Target (2Fe-2S iron-sulfur cluster-binding protein, *Photobacterium phosphoreum*; possibly one domain of it): MWQLKIRAVSAFTVIASQAGSEVEFSVRAKQSLLDAIRAQGLRLDSACEIGTCGRCKVTYSGDVDHRDSVLSARERQTYMTPCVSRAKSGVLKLELA
Starting design, an antibody Fv (VH and VL): VH: QVQLQESGPGLVAPSQSLSITCTVSGFSLSRYNVNWVRQPPGKGLEWLGMIWLLGSAAYNSALKSRLSISKDNSKSQVFLKMNSLHTDDTARYYCARNEDGGAAYWGQGTTLTVSS VL: DIVLTQSPASLSASVGETVTITCRASGNIDNLLAWYQQKQGKSPQLLVYYTDELEDGVPSRFSGSGSGTQYSLKINSLQPEDFGSYYCQHLFIGILTFGGGTKLEIK

Here is the predicted structure of the unmutated complex.
């Protein structure tokens, strides 16, 4: 039997740093974090964009709803996947390479 | 019903300071970044800076030493302050809400003339 | 810092003609380029974002294209209401850059 999981999806705020610069932006409820990052002129590699390859992983701090299928529990202590994962609430901080 | 409206002093003497207020409605300043852009008469658009969701600001590097951008979310107001005015600062000043990829909503602008 | 160079600086064309305005970036901007129209005495209006995405309500005779460092705005079948100035714009890490503008005059 197919089981549908319904999760609350809400907007959240991000502080992202790259190359010595820092930006702040909102991620809309129906917008992926990856798309919002790129909309700021930040650079982030990706390949699958469905959470299975890990190319988009970034260093983070904050409370994350991890929705990928590729990172180990240990990796999720340090990394999150902007292509599919989101903050649960509050401000998410990212450090991009 | 997103609206932005600039208000400022109109005429200011050289070496004085400018204060312009952008009053917004139809959206929250806690969810959108706001740009300041100016346009000297007969010339192109020049980005001045941006106030971000959490209150940090970024500035045009050529003007950074003279600019201060702040906001009051509860009043729905963004503030532009510029010190040490020159006649070259004569321009129409706009605020604009930043969107993904561009600025879709602009105020009508307010004209500043710097003249002795 | 990225510098955007628009060409031509001014352009005259007749109603019904097709015109192309170009924007060259001093480095790769990964398609993060917008186009604005500004009619005399009015605020700028967003036409195109992400190189080729039309803003809601913009007529389909406008189209954007490009990649890397070379970008274009094309206006097919020019209409009298299309005269004014056009600006390209890039966003990079919290910094906006505008091109110098192109003034389009309708004959």
């Amino acid at each position: 039997m197919w089981q549908l999981k319904i999760r609350a999806v809400s907007a959240f705020t991000v502080i992202a740093s790259q190359a010595g610069s820092e930006v702040e932006f909102s991620v809309r409820a129906k917008q992926s974090l990856l798309d919002a990052i790129r909309a700021q002129g930040l650079r982030l590699d990706s390949a699958c964009e469905i959470g299975t390859c890990g190319r988009c992983k970034v260093t983070y701090s904050g409370d994350v709803d991890h929705r990928d299928s590729v990172l180990s529990a240990r990796e999720r202590q340090t990394y999150m996947t902007p292509c599919v994962s989101r903050a649960k609430s509050g401000v998410l901080k990212l450090e991009l390479a | 019903q997103v609206q932005l409206q600039e208000s400022g002093p109109g005429l200011v003497a050289p070496s004085q300071s400018l204060s312009i207020t952008c009053t917004v409605s139809g959206f929250s300043l806690s969810r959108y970044n706001v740009n300041w852009v100016r346009q000297p008469p007969g010339k192109g658009l020049e980005w001045l800076g941006m106030i971000w969701l959490l209150g940090s600001a970024a500035y045009n590097s050529a003007l950074k030493s003279r600019l201060s951008i702040s906001k009051d979310n509860s009043k729905s107001q963004v503030f532009l302050k510029m010190n040490s005015l020159h006649t070259d600062d004569t321009a129409r000043y706009y605020c604009a809400r930043n969107e993904d990829g561009g600025a879709a909503y602009w105020g009508q602008g307010t004209t500043l003339t710097v003249s002795s | 810092d990225i510098v955007l160079t628009q060409s031509p600086a001014s352009l005259s064309a007749s109603v019904g003609e097709t015109v192309t305005i170009t924007c060259r970036a001093s480095g790769n901007i990964d398609n993060l380029l917008a186009w604005y129209q500004q009619k005399q005495g009015k605020s700028p209006q967003l036409l195109v974002y992400y190189t080729d995405e039309l803003e809601d309500g913009v007529p389909s005779r406008f189209s954007g294209s490009g990649s890397g460092t070379q970008y274009s705005l094309k206006i097919n079948s020019l209409q009298p209401e299309d005269f004014g100035s056009y600006y390209c714009q890039h966003l990079f890490i919290g910094i906006l850059t505008f091109g110098g503008g192109t003034k389009l005059e309708i004959k």

Every structure and every binding verdict below was computed, not measured, so whether any of these designs really binds is unknown.

## Variant 1: VL F92Y

As a result of F92Y in VL, predicted affinity decreased. Residues here are counted sequentially along each chain, which places VL F92 in CDR-L3. In the starting design its ring made only marginal contact with target Q40 and G41. With tyrosine, the model no longer settled on a reliable placement, so there were no new contacts to compare. The replacement adds a single hydroxyl to the ring, and the extra reach may have been awkward in this spot, but the contacts do not settle the matter. F92 was kept, and the starting design remained the working design.

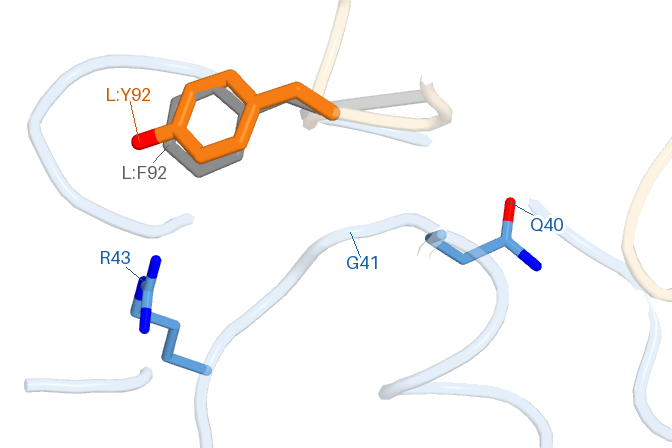
VL F92Y laid onto the earlier design's pose, with the old side chain in gray, the new one in orange and target residues Q40, G41 and R43 in blue. Each close-up shows one of several predicted models, with close polar atoms joined by dashes; a bond that most other predictions lack is treated as absent in the text.

## Variant 2: VL I93L

As a result of I93L in VL, affinity toward the target was predicted to be gained, and by a large margin. Position 93 is also in CDR-L3. The isoleucine packed against target S21 and L42, while its backbone hydrogen-bonded with the backbone of target Q40. The leucine packed against target Q18 instead, and its backbone pairing moved to target G41. Nearby, VL F92 now packed on target R43. Across the interface, VH L53 gained contact with target E24 while VH L54 lost its contact with target V91.

Isoleucine and leucine are the same size and equally greasy, differing only in where the side chain branches. The gain therefore probably came from a better fit of the loop rather than from added hydrophobicity. I93L was carried forward into the working design.

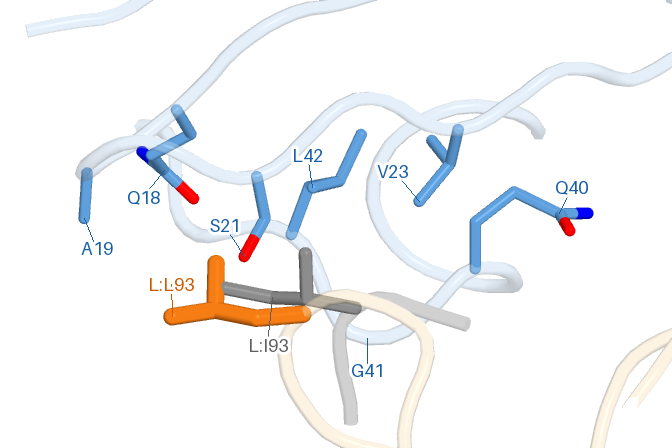
VL I93L, shown with target residues Q18, A19, S21, V23, Q40, G41 and L42.

## Variant 3: VH G101N

The G101N variant probably bound the target worse than the working design, according to the prediction. VH G101 sits in CDR-H3, at the fringe of target A39. The asparagine stayed at that same fringe and made no new hydrogen bond to the target. Elsewhere, VH L53 lost its packing on target E24. Asparagine is larger and more polar than glycine, and it may have brought bulk without any compensating contact. The changes in contact are too small to prove that. G101 stayed.

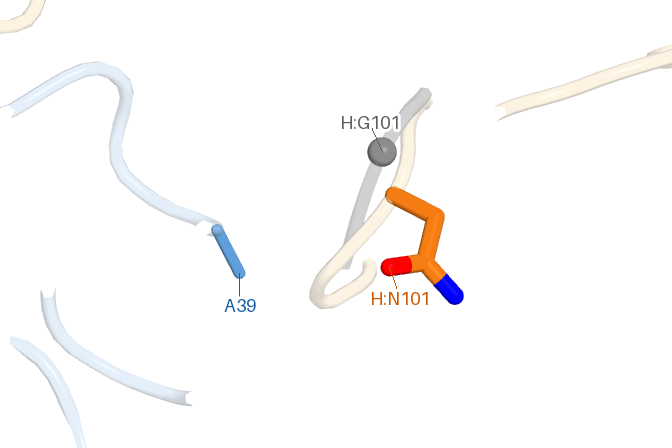
VH G101N beside target residue A39.

## Variant 4: VL L91I

Scoring of L91I in VL against the target placed it above the working design, a plain predicted improvement. This CDR-L3 residue packed on target Q40 both before and after the replacement. The differences lay around it: VL L93 added packing on target S21, and the backbone of VL G94 formed a hydrogen bond with the backbone of target Q40. VH L53 lost its contact with target E24.

Like the previous change in this loop, this one swapped two greasy residues of equal size. The new neighboring contacts suggest that the isoleucine let the loop sit more favorably against the target. L91I joined I93L in the working design.

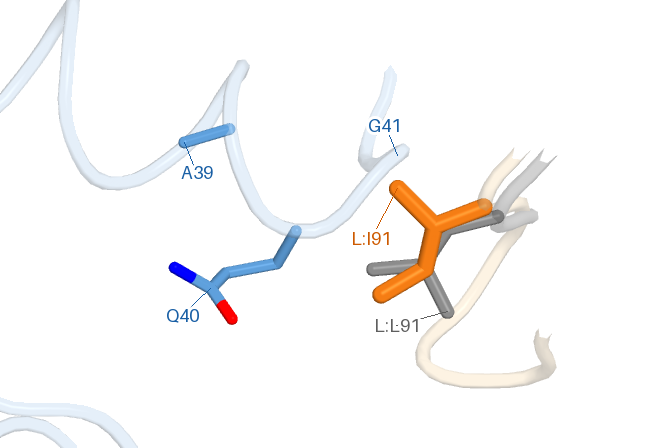
VL L91I, with target residues A39, Q40 and G41.

## Variant 5: VH L53F

Applied to this binder, L53F in VH was predicted to be strongly detrimental to binding the target. L53 lies in CDR-H2 and packed on target F25 and S26. The phenylalanine kept F25, dropped S26, and reached target T13 and E24. VL Y50 also picked up packing on target A39, while VH W52 lost its contact with target E22.

Counted simply, the new side chain touched more of the target, yet the prediction was much worse. The larger, flatter ring may have fitted poorly where leucine had sat, though the contacts alone do not explain so large a loss. The lesson is that a longer list of contacts is not the same as a better interface. L53 was retained.

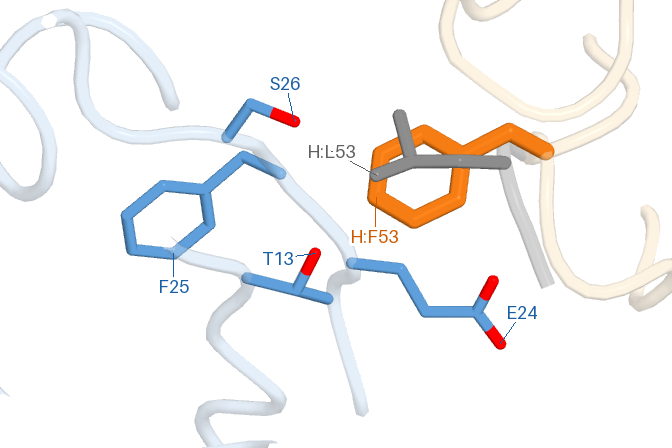
VH L53F, with target residues T13, E24, F25 and S26.

## Variant 6: VH L54H

Predicted binding strength for the L54H variant seemed far lower than for the working design. VH L54, the next residue along CDR-H2, packed on target T13, I15 and E24, and its backbone hydrogen-bonded to E24. With histidine, the model gave no dependable placement, so the new contacts cannot be read. Histidine is polar where leucine is greasy, and losing a hydrophobic side chain beside target I15 is a likely part of the cost. L54 was kept.

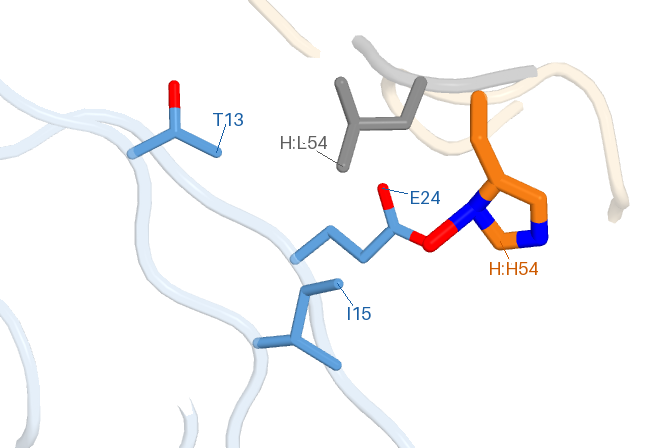
VH L54H, with target residues T13, I15 and E24.

## Variant 7: VL G94L

As a result of G94L in VL, predicted affinity decreased sharply. G94 is in CDR-L3, where its backbone hydrogen-bonded with the backbone of target Q40. Once leucine was introduced, the model lost a trustworthy placement, and that bond could no longer be counted on. Glycine has no side chain, so the simplest inference is that leucine's bulk did not fit where the loop runs close to the target. The working design kept G94.

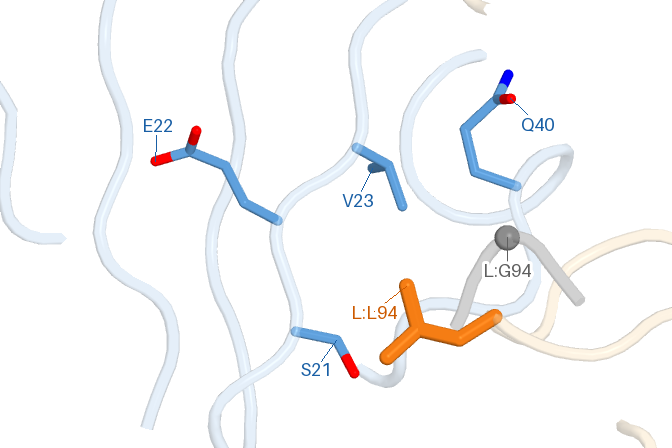
VL G94L laid onto the earlier design's pose, with target residues S21, E22, V23 and Q40.

## Variant 8: VH W52F

As a result of W52F in VH, affinity toward the target was predicted to be gained, by a plain margin. W52, in CDR-H2, packed on target E22, V23 and E24. The phenylalanine held on to V23 and E24 and gave up E22. Both residues are aromatic, but phenylalanine is smaller. It may have fitted more comfortably against V23, although a lost contact does not by itself explain a gain. W52F was carried forward, so the working design now held I93L and L91I in VL and W52F in VH.

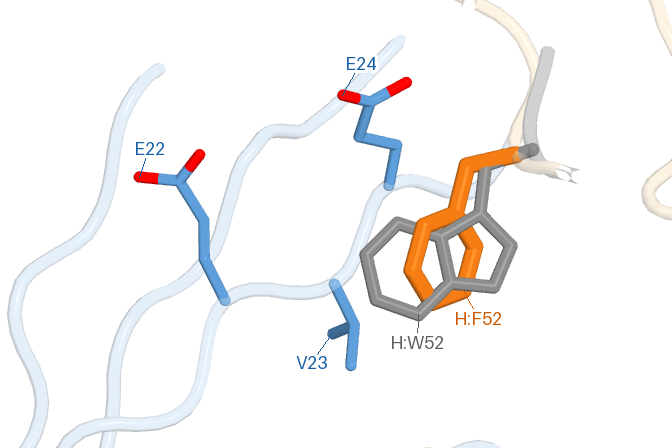
VH W52F, with target residues E22, V23 and E24.

## Variant 9: VH R31N

The R31N variant probably bound the target about as well as the working design, by prediction. R31 is in CDR-H1 and only grazed target S26; the asparagine did the same. The replacement removed a positive charge, but that charge had no close partner on the target, which fits the flat result. With no advantage to show, the replacement was not adopted.

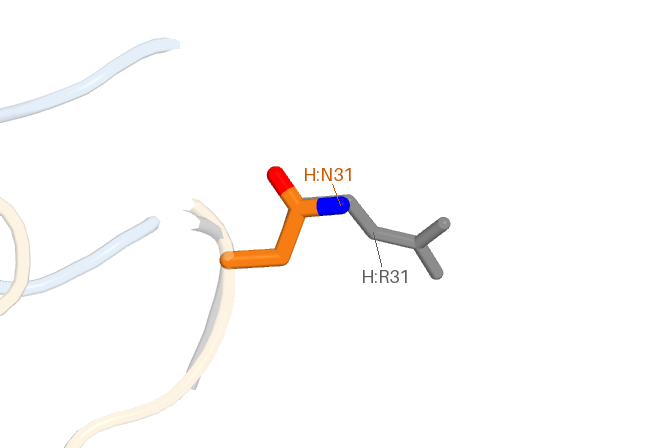
VH R31N, where no target residue is close enough to be drawn.

## Variant 10: VL G94L again

Scoring of G94L against the target placed it far below the working design. This was the earlier VL replacement repeated, now with VH F52 in the background. Once more the glycine's backbone hydrogen bond with target Q40 gave way to a model without a reliable placement. Getting the same large predicted loss in two backgrounds strengthens the inference that this position has no room for a bulky side chain. G94 stayed.

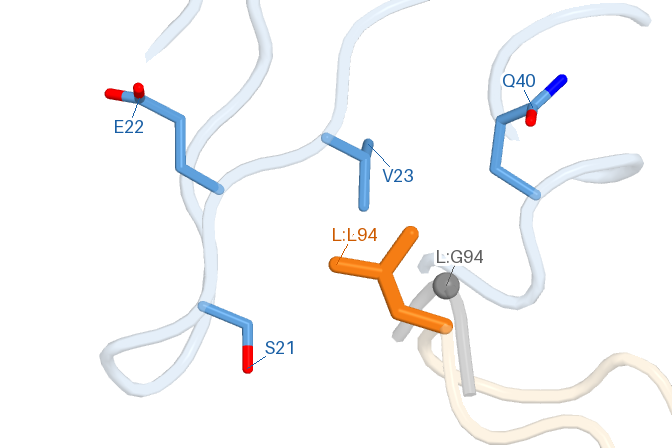
VL G94L in the later background, laid onto the earlier design's pose, with target residues S21, E22, V23 and Q40.

## Variant 11: VH L54H again

Applied to the newer working design, L54H in VH was predicted to be detrimental to binding the target, plainly though less drastically than before. This time the histidine could be placed. Its backbone kept the hydrogen bond to target E24, and its side chain added another to the same residue. It lost the leucine's packing on target T13, I15 and V91, and VH S56 lost its own hydrogen bond to E24. Small contacts appeared elsewhere, from VH L53 to E24 and from VL L32 to target A39.

The inference is that one more polar contact with E24 did not repay the lost hydrophobic packing. L54 was retained.

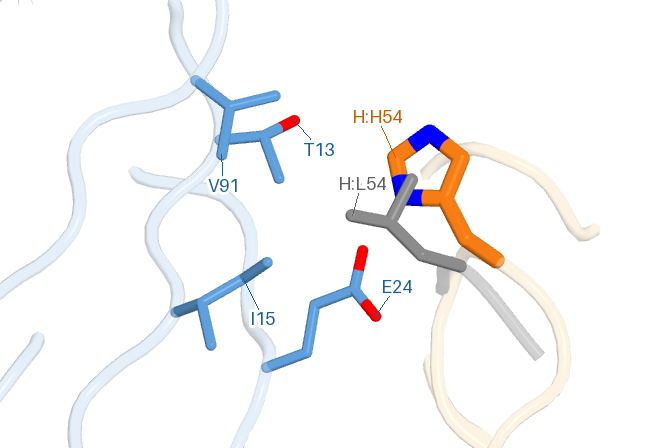
VH L54H in the later background, with target residues T13, I15, E24 and V91.

## Variant 12: VH S56K

Predicted binding strength for the S56K variant seemed level with that of the working design. S56, in CDR-H2, hydrogen-bonded to target E24. The lysine exchanged that bond for a salt bridge with target E22 and packing on E24, and the backbone of VH G55 gained a hydrogen bond to E24. A positive side chain suits this acidic patch, but the new contacts seem only to have offset the one lost. S56 was kept.

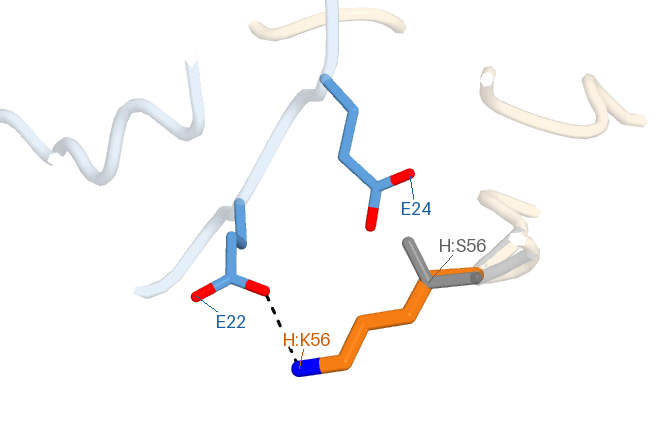
VH S56K, with target residues E22 and E24.

## Variant 13: VL I91V

As a result of I91V in VL, predicted affinity held. Valine packed on target Q40 just as isoleucine had, and VL L32 gained contact with target A39. Valine is slightly smaller but equally greasy, so a similar result is unsurprising. I91 remained in the working design.

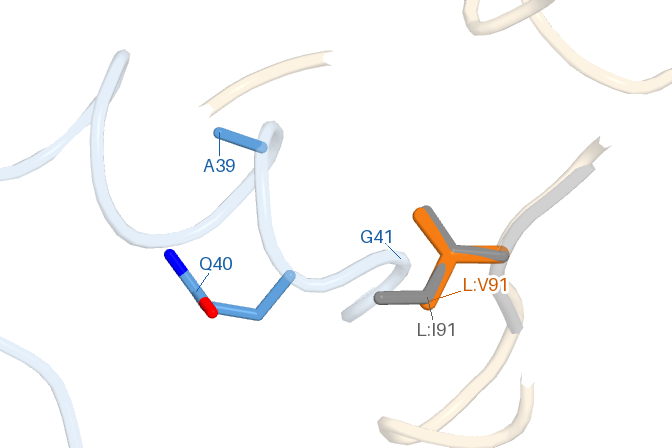
VL I91V, with target residues A39, Q40 and G41.

## Variant 14: VH G55V

As a result of G55V in VH, affinity toward the target was predicted to be lost, by a plain margin. G55 sits in CDR-H2 between L54 and S56, and touched target E24 only lightly. So did the valine, so the contacts do not explain the drop. Added bulk in a tight loop is one possible cause. G55 stayed.

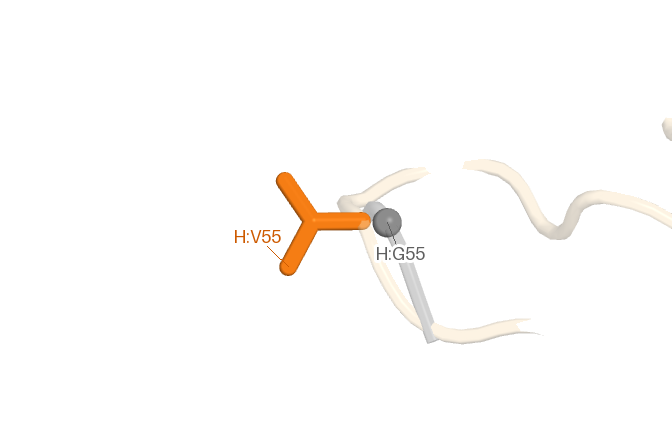
VH G55V, where no target residue is close enough to be drawn.

## Variant 15: VH D100L

The D100L variant probably bound the target worse, by prediction. D100, in CDR-H3, formed a salt bridge with target R28, hydrogen-bonded to target Q31 and packed on target A39. The leucine kept only faint contact with Q31 and A39. It carries no charge and cannot hydrogen-bond through its side chain, so losing those polar links is the likely reason. D100 was kept.

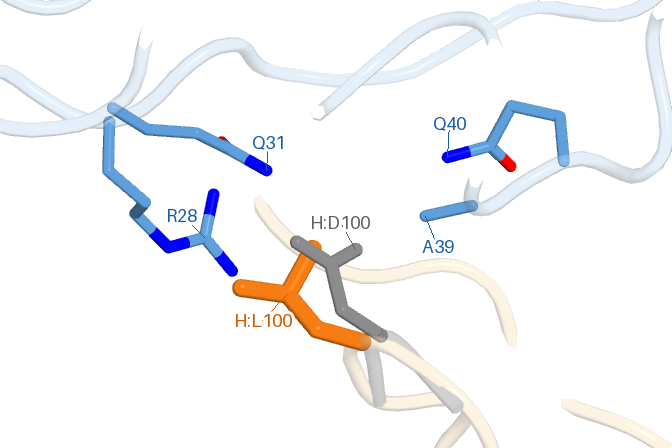
VH D100L, with target residues R28, Q31, A39 and Q40.

## Variant 16: VL F92E

Scoring of F92E against the target placed it level with the working design. VL F92 packed on target R43; the glutamate formed a salt bridge with it instead. An aromatic ring and a negative charge are both reasonable partners for arginine, and here the two seemed to balance. F92 was retained.

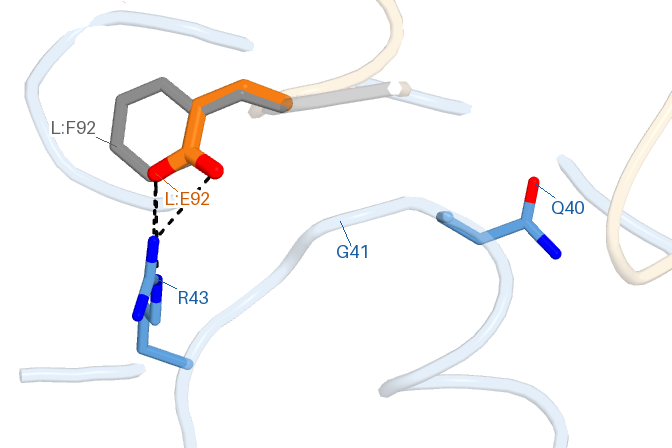
VL F92E, with target residues Q40, G41 and R43.

## Variant 17: VL Y50N

Applied to this binder, Y50N in VL was predicted to be neutral for binding the target. Y50, in CDR-L2, touched target A39 only lightly, and the asparagine made no lasting contact at all. So little was there to lose that the flat result makes sense. Y50 stayed.

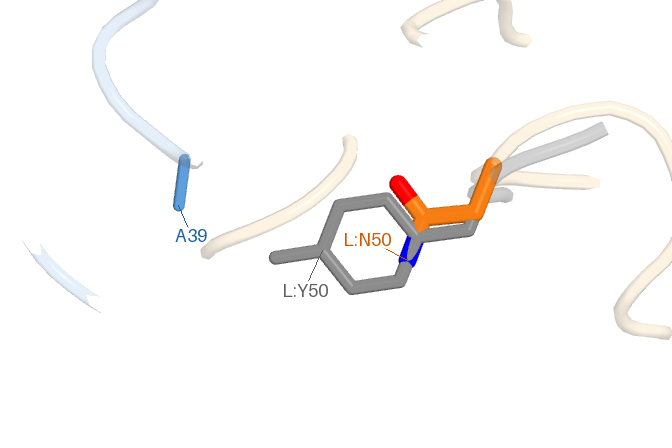
VL Y50N beside target residue A39.

## What this target wants from a binder

The overall best was the working design as it stood after W52F: the starting Fv with I93L and L91I in VL and W52F in VH. It was predicted to bind far better than the start.

Final design (VH and VL): VH: QVQLQESGPGLVAPSQSLSITCTVSGFSLSRYNVNWVRQPPGKGLEWLGMIFLLGSAAYNSALKSRLSISKDNSKSQVFLKMNSLHTDDTARYYCARNEDGGAAYWGQGTTLTVSS VL: DIVLTQSPASLSASVGETVTITCRASGNIDNLLAWYQQKQGKSPQLLVYYTDELEDGVPSRFSGSGSGTQYSLKINSLQPEDFGSYYCQHIFLGILTFGGGTKLEIK

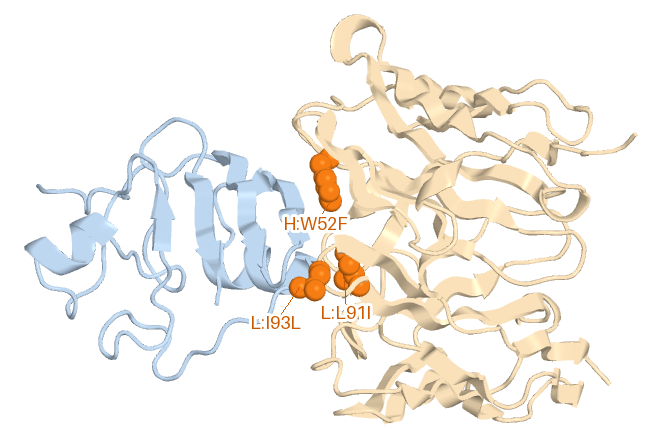
The whole final complex, with the target in pale blue, the binder in pale orange and the side chains that differ from the start as orange spheres.

The predictions favor a greasy CDR-H2 set against the target's strands. VH 54 should be leucine, facing T13, I15, E24 and V91; histidine lost out in both backgrounds. Leucine also suited VH 53 far better than phenylalanine, while VH 52 favored a phenylalanine over the larger tryptophan. At VH 56, beside the acidic E22 and E24, serine and lysine were predicted to do equally well.

In CDR-H3, VH 100 should keep its negative charge for target R28. In CDR-L3, leucine was favored at VL 93 and isoleucine or valine at VL 91, against the stretch from Q40 to G41 and nearby Q18. VL 92 accepted phenylalanine or glutamate near R43, whereas tyrosine, tried only in the starting design, did worse.

The predictions advise against filling the glycines. Leucine at VL 94 was heavily penalized twice, and larger residues at VH 55 and VH 101 also did worse. VH 31 and VL 50 look permissive, each on the evidence of one replacement. VH N33, VL N28 and VL D30 also hydrogen-bond or salt-bridge to the target in the final model, but they were never varied, so their importance remains an open question.